A protein surface that mixes exposed hydrophobic side chains with charged ones poses a double problem: a partner must cover the former without stripping the latter of water and leaving them unpaired. The Nif11 domain-containing protein from Gimesia presented such a site, formed partly by helices and partly by strands. Every structure and outcome described here was predicted by computation, and none was measured in an assay.

The target sequence was: MNAPDTVRVLALLLHNQSLRDQLRTNPAAFIAAQELSDEAAQVIASLDCDQLDRQAEALLSKRRFQVAQIIPQTWHSLGPAASQQFQNYVEQTTWPESHQKHERDALRFCDYLQRQHIPGYRKSEHNWLKFRLRKCWFRIHWVTDLVIDQRRFCGIQVFGRNPSGAPVKRAFCLRRAPETE

The starting binder, a nanobody numbered sequentially along its chain, was: EVQLVESGGGLVQPGGSLTLSCAASGFTLSGLIVAWYRQAPGKKRELVAGIETSDETEYMDSVKGRFTISRDNAKNSVYLQMNSLRAEDTAVYYCATKIYIYTGGGSYTDDTDLWGQGTLVTVSS

Computed backbone of the complex, before any changes:
């Protein structure tokens, strides 16, 4: 799957502040590293870096809010650190060149939080995303992070699909979880 | 019974102001992500403004600087202050959040999208 070279490099720049800084300070070195045609190189060299920064910030803000809506318990648990962790994830993740749904973005962010052992990631939301995006018909998970009406419980998640294939879930809260952040 | 109720819509002239309210009953709205959406006739529903759990806000580009979303936890409500209204802002406005709903027998549903009934804003001279 190949996008035009110009589009690919623009996508990288919009999602990575370090790359925008490299383009700003040494455009020739940045462009040489991208192995662009002469035509694409001229387009990239002509970019207004201040406008590019503003567009990247607006895109990140909208992307961040979309993910927050999909994993609200994780977002709440991360608290003030959520925005910075999301930015770190975006800068450390290879940007896919294909069309993506926001659910896949949220799943990849949860994968990132799990890999980095970041406190506040919610296993219960991660489990549900994995089930929705994969071809599974049934799953059961024991979890200690069910949040119902702002209270935390230990219990089980049960995932299934109705006859049409649409995913459904239930949670059974078996006991209160210890009160911690 | 859980619900969101929007209010504050009405007819207003271009350049005017309205304040929309989204009141929650049956559950606590504080700490939840709440968003305002709008839908004009024949168009897709679009995100207008949102407030997330740490009170950071997001706005669509065409309303930045004109609209302000805010939360009042004491009143269990979220507001949308709309200033400098334009004809293009005419739409039904909805607030939405995600909650768990008790289903009996010790179980809860998954996160359910909860929507209000909507409030109409008409901007016309």
């Amino acid at each position: 799957m190949n996008a035009p070279d110009t589009v690919r490099v623009l996508a990288l720049l919009l999602h990575n502040q370090s790359l925008r800084d490299q383009l700003r300070t040494n455009p020739a070195a940045f462009i040489a590293a991208q192995e662009l045609s002469d035509e694409a190189a001229q387009v990239i060299a002509s970019l207004d870096c201040d406008q590019l920064d503003r567009q990247a910030e607006a895109l990140l803000s909208k992307r961040r809010f979309q993910v927050a809506q999909i994993i609200p318990q994780t977002w709440h648990s991360l608290g003030p650190a959520a925005s910075q962790q999301f930015q770190n994830y975006v800068e450390q993740t290879t940007w896919p060149e294909s069309h993506q749904k926001h659910e896949r973005d949220a799943l990849r962010f949860c994968d990132y939080l799990q890999r980095q052992h970041i406190p506040g990631y919610r296993k219960s939301e991660h489990n549900w995303l994995k089930f929705r995006l994969r071809k599974c018909w049934f799953r059961i998970h024991w979890v200690t992070d069910l949040v119902i009406d702002q209270r935390r419980f230990c219990g089980i998640q049960v995932f299934g699909r109705n006859p049409s294939g649409a995913p459904v879930k239930r949670a059974f809260c078996l006991r209160r979880a210890p009160e911690t952040e | 019974e859980v619900q969101l109720v929007e209010s504050g819509g009405g007819l207003v002239q271009p350049g005017g102001s309205l304040t929309l309210s989204c009141a929650a009953s049956g559950f606590t709205l504080s700490g939840l992500i709440v968003a305002w959406y709008r839908q004009a006739p024949g168009k897709k529903r679009e995100l207008v403004a949102g407030i997330e759990t740490s009170d950071e806000t997001e706005y669509m580009d065409s309303v930045k600087g004109r609209f302000t979303i805010s939360r009042d936890n004491a009143k269990n409500s979220v507001y949308l202050q709309m200033n400098s209204l334009r004809a293009e802002d005419t739409a039904v406005y909805y607030c939405a959040t995600k909650i768990y709903i008790y289903t009996g027998g010790g179980s809860y549903t998954d996160d359910t999208d909860l929507w209000g009934q909507g409030t109409l804003v008409t901007v016309s001279s």

In the starting model, binder Ile33, Leu47 and Glu58 gathered around Phe65 on a target helix. Binder Tyr37 hydrogen-bonded to target Gln69, and binder Asp61 formed a salt bridge with target Lys62. The nanobody's long third binding loop, CDR3, lay against the target's strands.

In the first variant, S107D, predicted binding deteriorated relative to the starting design. Ser107 in CDR3 had rested against target Phe172, whereas the aspartate variant could not be placed reliably. A carboxylate is costly to remove from water, and a phenyl ring probably offered little in return.

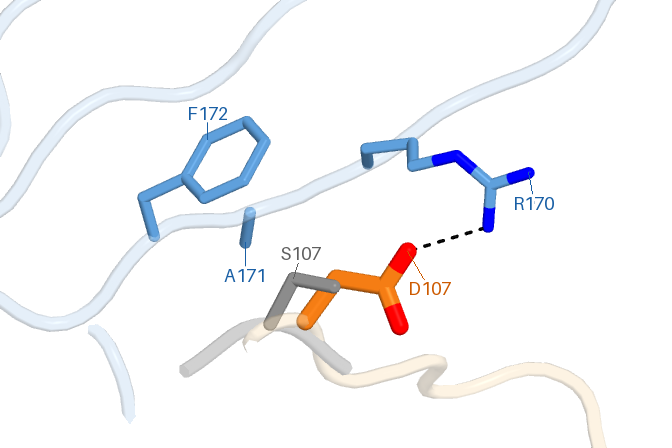
The S107D change beside target Arg170, Ala171 and Phe172, with the old side chain in gray, the new one in orange and target residues in blue. These views use one predicted model apiece and draw its polar contacts as dashes; the text follows the consensus of the predictions, so the two can differ.

Predicted binding after Y108W was far worse than that of the starting design. Binder Tyr108 had lain against target Ile148 and Cys173 while its backbone hydrogen-bonded to that of target Ala171. No dependable arrangement emerged with tryptophan, whose larger ring system may not have fitted with the backbones paired.

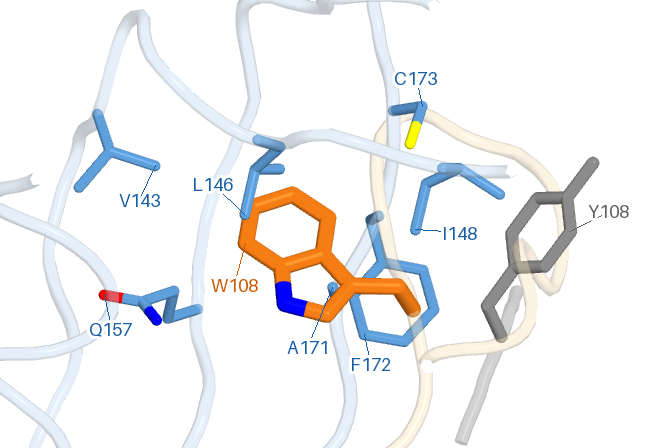
Y108W laid onto the earlier pose, near target Leu146, Ile148, Ala171 and Cys173.

The change T103D lowered predicted binding. Binder Thr103 had formed a hydrogen bond with target Arg170. Aspartate might in principle have made this a salt bridge, but the variant's position on the target was uncertain, and the contacts did not explain the loss.

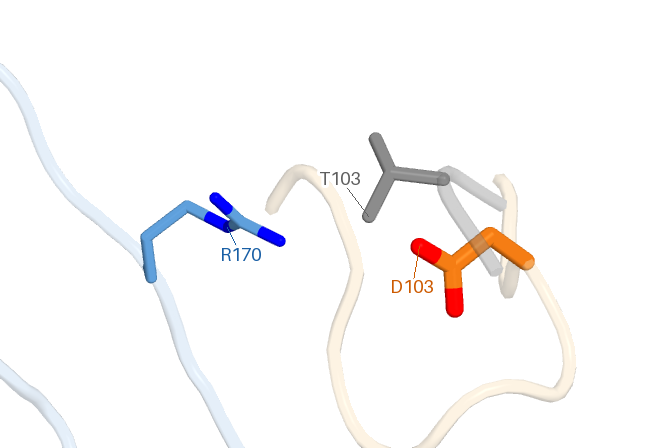
T103D beside target Arg170.

With K98S, computed binding deteriorated sharply. Lys98, at the base of CDR3, had only grazed target Gln69 and Pro72, and the serine variant gave no trustworthy complex. Such light contact hardly accounted for so large an effect, although the long lysine side chain may have helped support the loop.

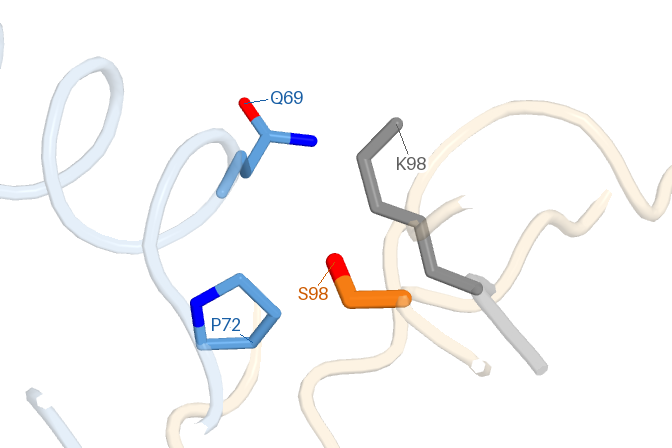
K98S laid onto the earlier pose, beside target Gln69 and Pro72.

Predicted binding after G50I and K98S together was far worse than that of the best design so far, still the starting sequence. Gly50 in CDR2 had sat just within reach of target Phe65, and the new contacts could not be established. Since K98S had been very damaging alone, the pair showed only that isoleucine did not rescue it.

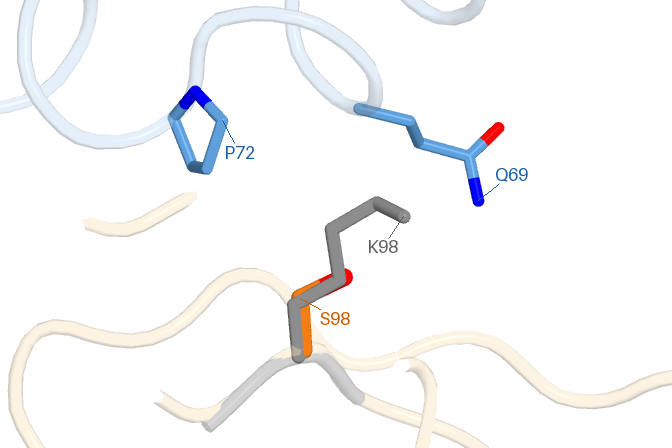
K98S in the double variant, laid onto the earlier pose beside target Gln69 and Pro72.

The charge reversal E58K greatly lowered predicted binding. Binder Glu58 had hydrogen-bonded to target Ser61 and fitted against target Lys62 and Phe65. The variant had no well-defined placement, but a lysine here would plausibly have lost the hydrogen bond and brought a positive charge up against Lys62.

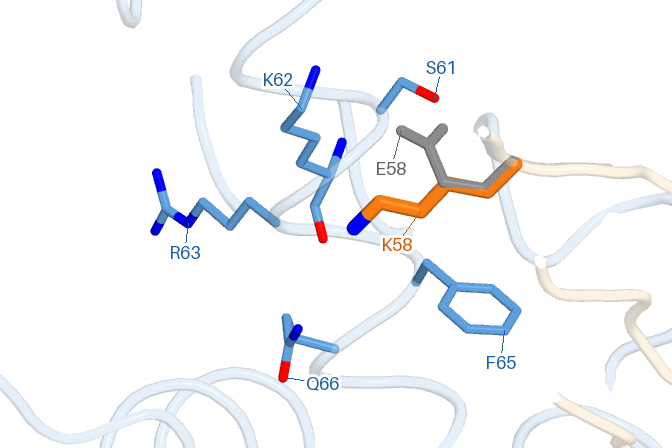
E58K laid onto the earlier pose, among target Ser61, Lys62, Arg63 and Phe65.

For D110Q, modelled binding deteriorated steeply relative to the best design so far. Binder Asp110 had lain alongside target Lys169; with glutamine, the complex was too uncertain to interpret. An amide can still form hydrogen bonds but carries no charge, so the result suggested that attraction to the lysine mattered.

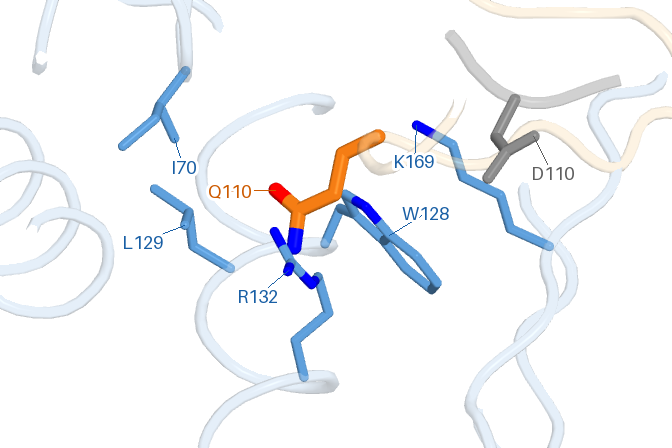
D110Q laid onto the earlier pose, near target Trp128, Arg132 and Lys169.

Expected binding after G106Y was worse than that of the best design so far. Binder Gly106 had skimmed target Ala171, Phe172 and Cys173, and no secure position was found for the tyrosine variant. Glycine permits close approaches and unusual backbone angles, either of which this part of CDR3 may have needed.

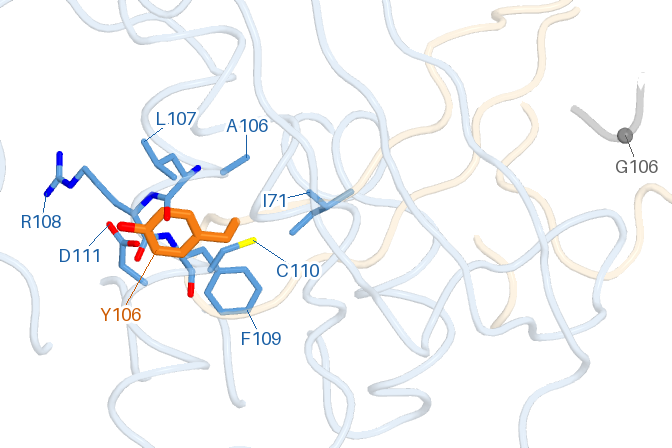
G106Y laid onto the earlier pose, with target residues including Ile71, Leu107 and Phe109.

Together, T53S and Y108F lowered predicted binding by a wide margin. The first removed a methyl group from a binder residue touching target His76, and the second removed the hydroxyl from the ring beside target Ile148 and Cys173. The resulting complex was unreliable, and the loss could not be assigned to either change alone.

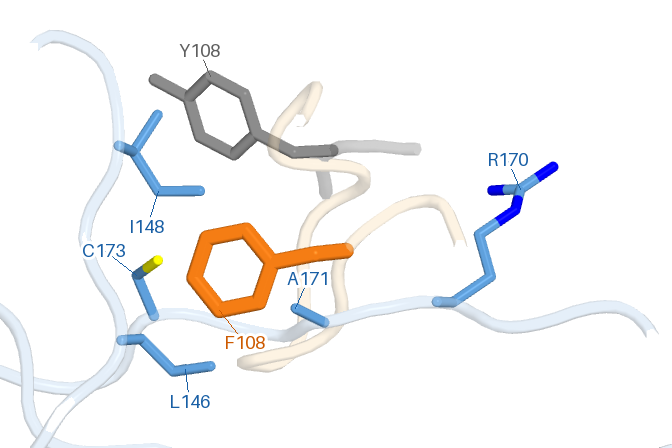
Y108F in the double variant, laid onto the earlier pose near target Ile148, Ala171 and Cys173.

With S107Y, predicted binding remained essentially unchanged. Where the serine had touched target Phe172, the tyrosine lay against target Cys173 and made a backbone hydrogen bond with it. Binder Tyr108 lost its backbone bond to target Ala171, and both it and binder Tyr100 left target Ile148. In exchange, binder Thr109 reached Ile148, Tyr100 met target Gln73, and binder Ile33 met target Trp75. Gains and losses apparently cancelled, and the starting design was retained.

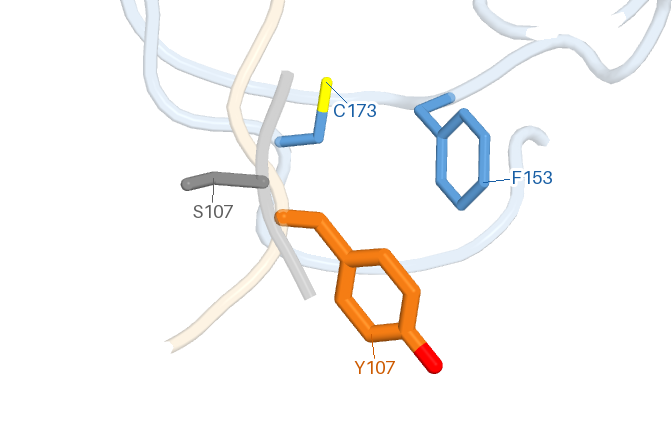
S107Y near target Phe153 and Cys173, with the old binder laid onto the new pose.

Predicted binding after Y100W was better than that of the starting design, and the change was carried forward. Binder Tyr100 had leaned on target Ile148, whereas the tryptophan only brushed target Asp149, and binder Tyr108 lost its contact with target Cys173. These contacts did not explain the gain, though the broader indole ring may have covered this edge of the site more fully.

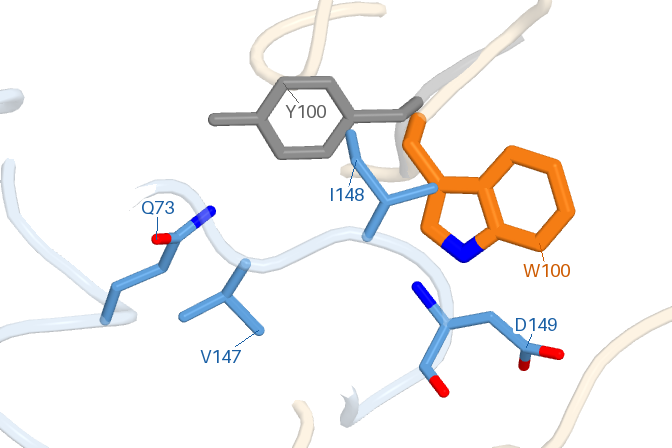
Y100W near target Gln73, Val147, Ile148 and Asp149.

On this new background, G50I greatly lowered predicted binding. Even without a side chain, binder Gly50 had lightly touched target Phe65, and the isoleucine variant could not be positioned with confidence. The likeliest reading was that a branched side chain took up room needed by the target's ring.

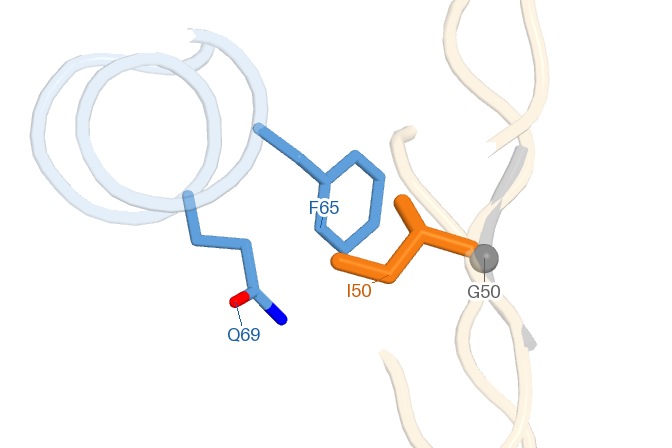
G50I laid onto the earlier pose, beside target Phe65 and Gln69.

For E52G, computed binding deteriorated severely relative to the best design so far. Glu52 in CDR2 had rested against target Trp75, and the glycine variant yielded no credible arrangement. Glutamate offers methylene groups for packing as well as a charge, so its removal may have uncovered the tryptophan or left the loop too flexible.

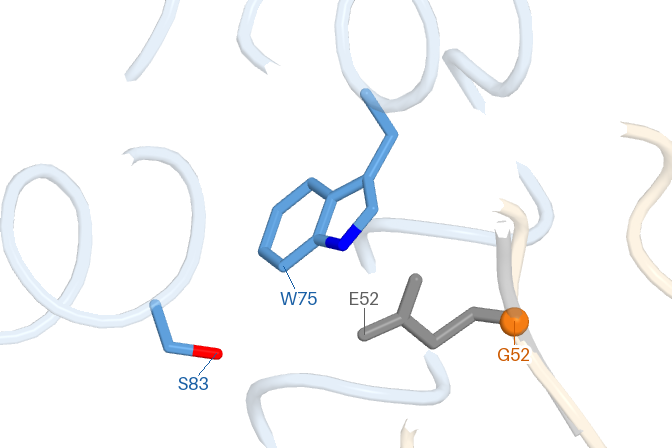
E52G laid onto the earlier pose, near target Trp75 and Ser83.

Modelled binding after T109D was better than that of the best design so far, and the change was kept alongside Y100W. Binder Thr109 had scarcely reached target Lys169, but the aspartate settled against it, and binder Thr103 gained packing against target Arg170. Another carboxylate next to binder Asp110 probably suited this basic stretch, although the new contact was not itself a salt bridge.

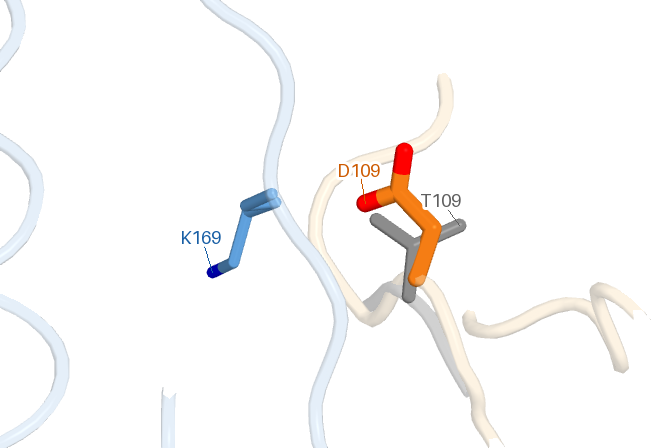
T109D beside target Lys169.

Here Y108N lowered predicted binding drastically. The tyrosine's contact with target Ile148 and backbone pairing with Ala171 gave way to an asparagine that lay against target Lys169 and Arg170 and hydrogen-bonded to the Lys169 backbone. Elsewhere, binder Glu52 gained a salt bridge to target Arg64, and binder Leu32 and Thr53 met target His76 and Trp75, respectively. Binder Ser30 and Glu56 lost their hydrogen bonds to target Gln150 and Ser83, and binder Thr103 its packing against Arg170. The new contacts seemed a poor substitute for a tyrosine seated on hydrophobic surface.

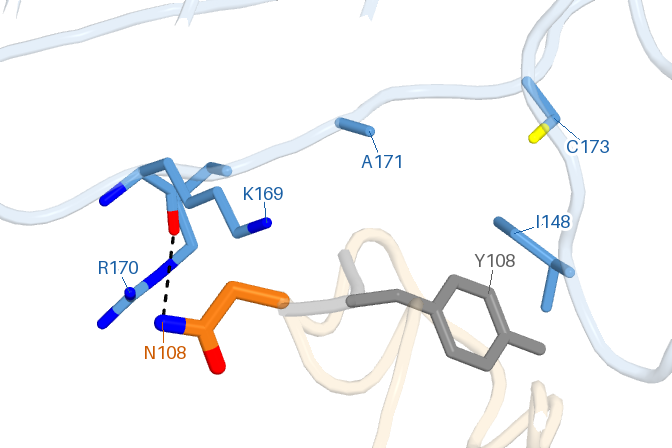
Y108N among target Ile148, Lys169, Arg170, Ala171 and Cys173.

With T53S and E56G together, predicted binding improved relative to the best design so far, and both changes were kept. Binder Ser53 preserved the threonine's contact with target His76 and added a hydrogen bond to its backbone. Gly56 gave up the glutamate's hydrogen bond to target Ser83 and made no lasting contact, while binder Ser54 gained a hydrogen bond to the backbone of target Gly79. Smaller residues may have let CDR2 settle closer, but neither change could be credited alone.

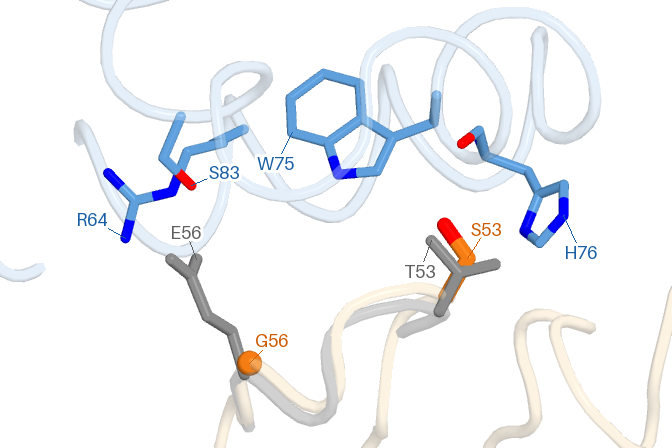
T53S and E56G near target Arg64, Trp75, His76 and Ser83.

The best design overall thus carried T53S, E56G, Y100W and T109D, and was predicted to bind far better than the start, through a confidently modelled interface. Its sequence was: EVQLVESGGGLVQPGGSLTLSCAASGFTLSGLIVAWYRQAPGKKRELVAGIESSDGTEYMDSVKGRFTISRDNAKNSVYLQMNSLRAEDTAVYYCATKIWIYTGGGSYDDDTDLWGQGTLVTVSS

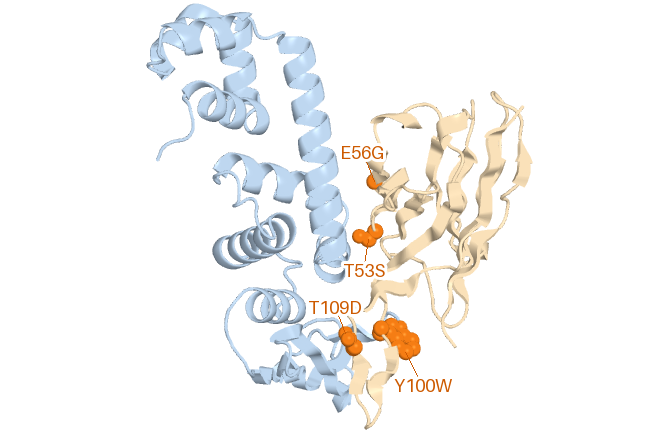
The whole final complex, with the target in pale blue, the binder in pale orange and the side chains that differ from the start as orange spheres.

On the helical part of this target, the predictions favored a close-fitting surround for Phe65, built from binder Ile33, Ala35, Leu47, Glu52 and Glu58, with glycine leaving room at position 50. Ile33 and Glu52 also covered target Trp75. Polar partners bordered this patch: binder Tyr37 for target Gln69, Glu58 for target Ser61, and Asp61 for target Lys62. Nearby, serines at binder positions 53 and 54, accompanied by glycine at 56, supplied hydrogen bonds to the target's backbone.

Along the strands, the predictions favored tryptophan at binder position 100 and tyrosine at 108, both against target Ile148 in the final model, with the Tyr108 backbone paired to target Ala171. They also favored aspartates at 109 and 110 beside target Lys169, the latter forming a salt bridge. That preference for acid was local, since aspartate was disfavored at 103 and 107. The other changes to avoid, by these predictions, were bulk in place of the binder's glycines at 50 and 106, a positive charge at 58, loss of the charge at 110, shortening of Glu52 or Lys98, and replacement of Tyr108 by a larger ring or a small amide.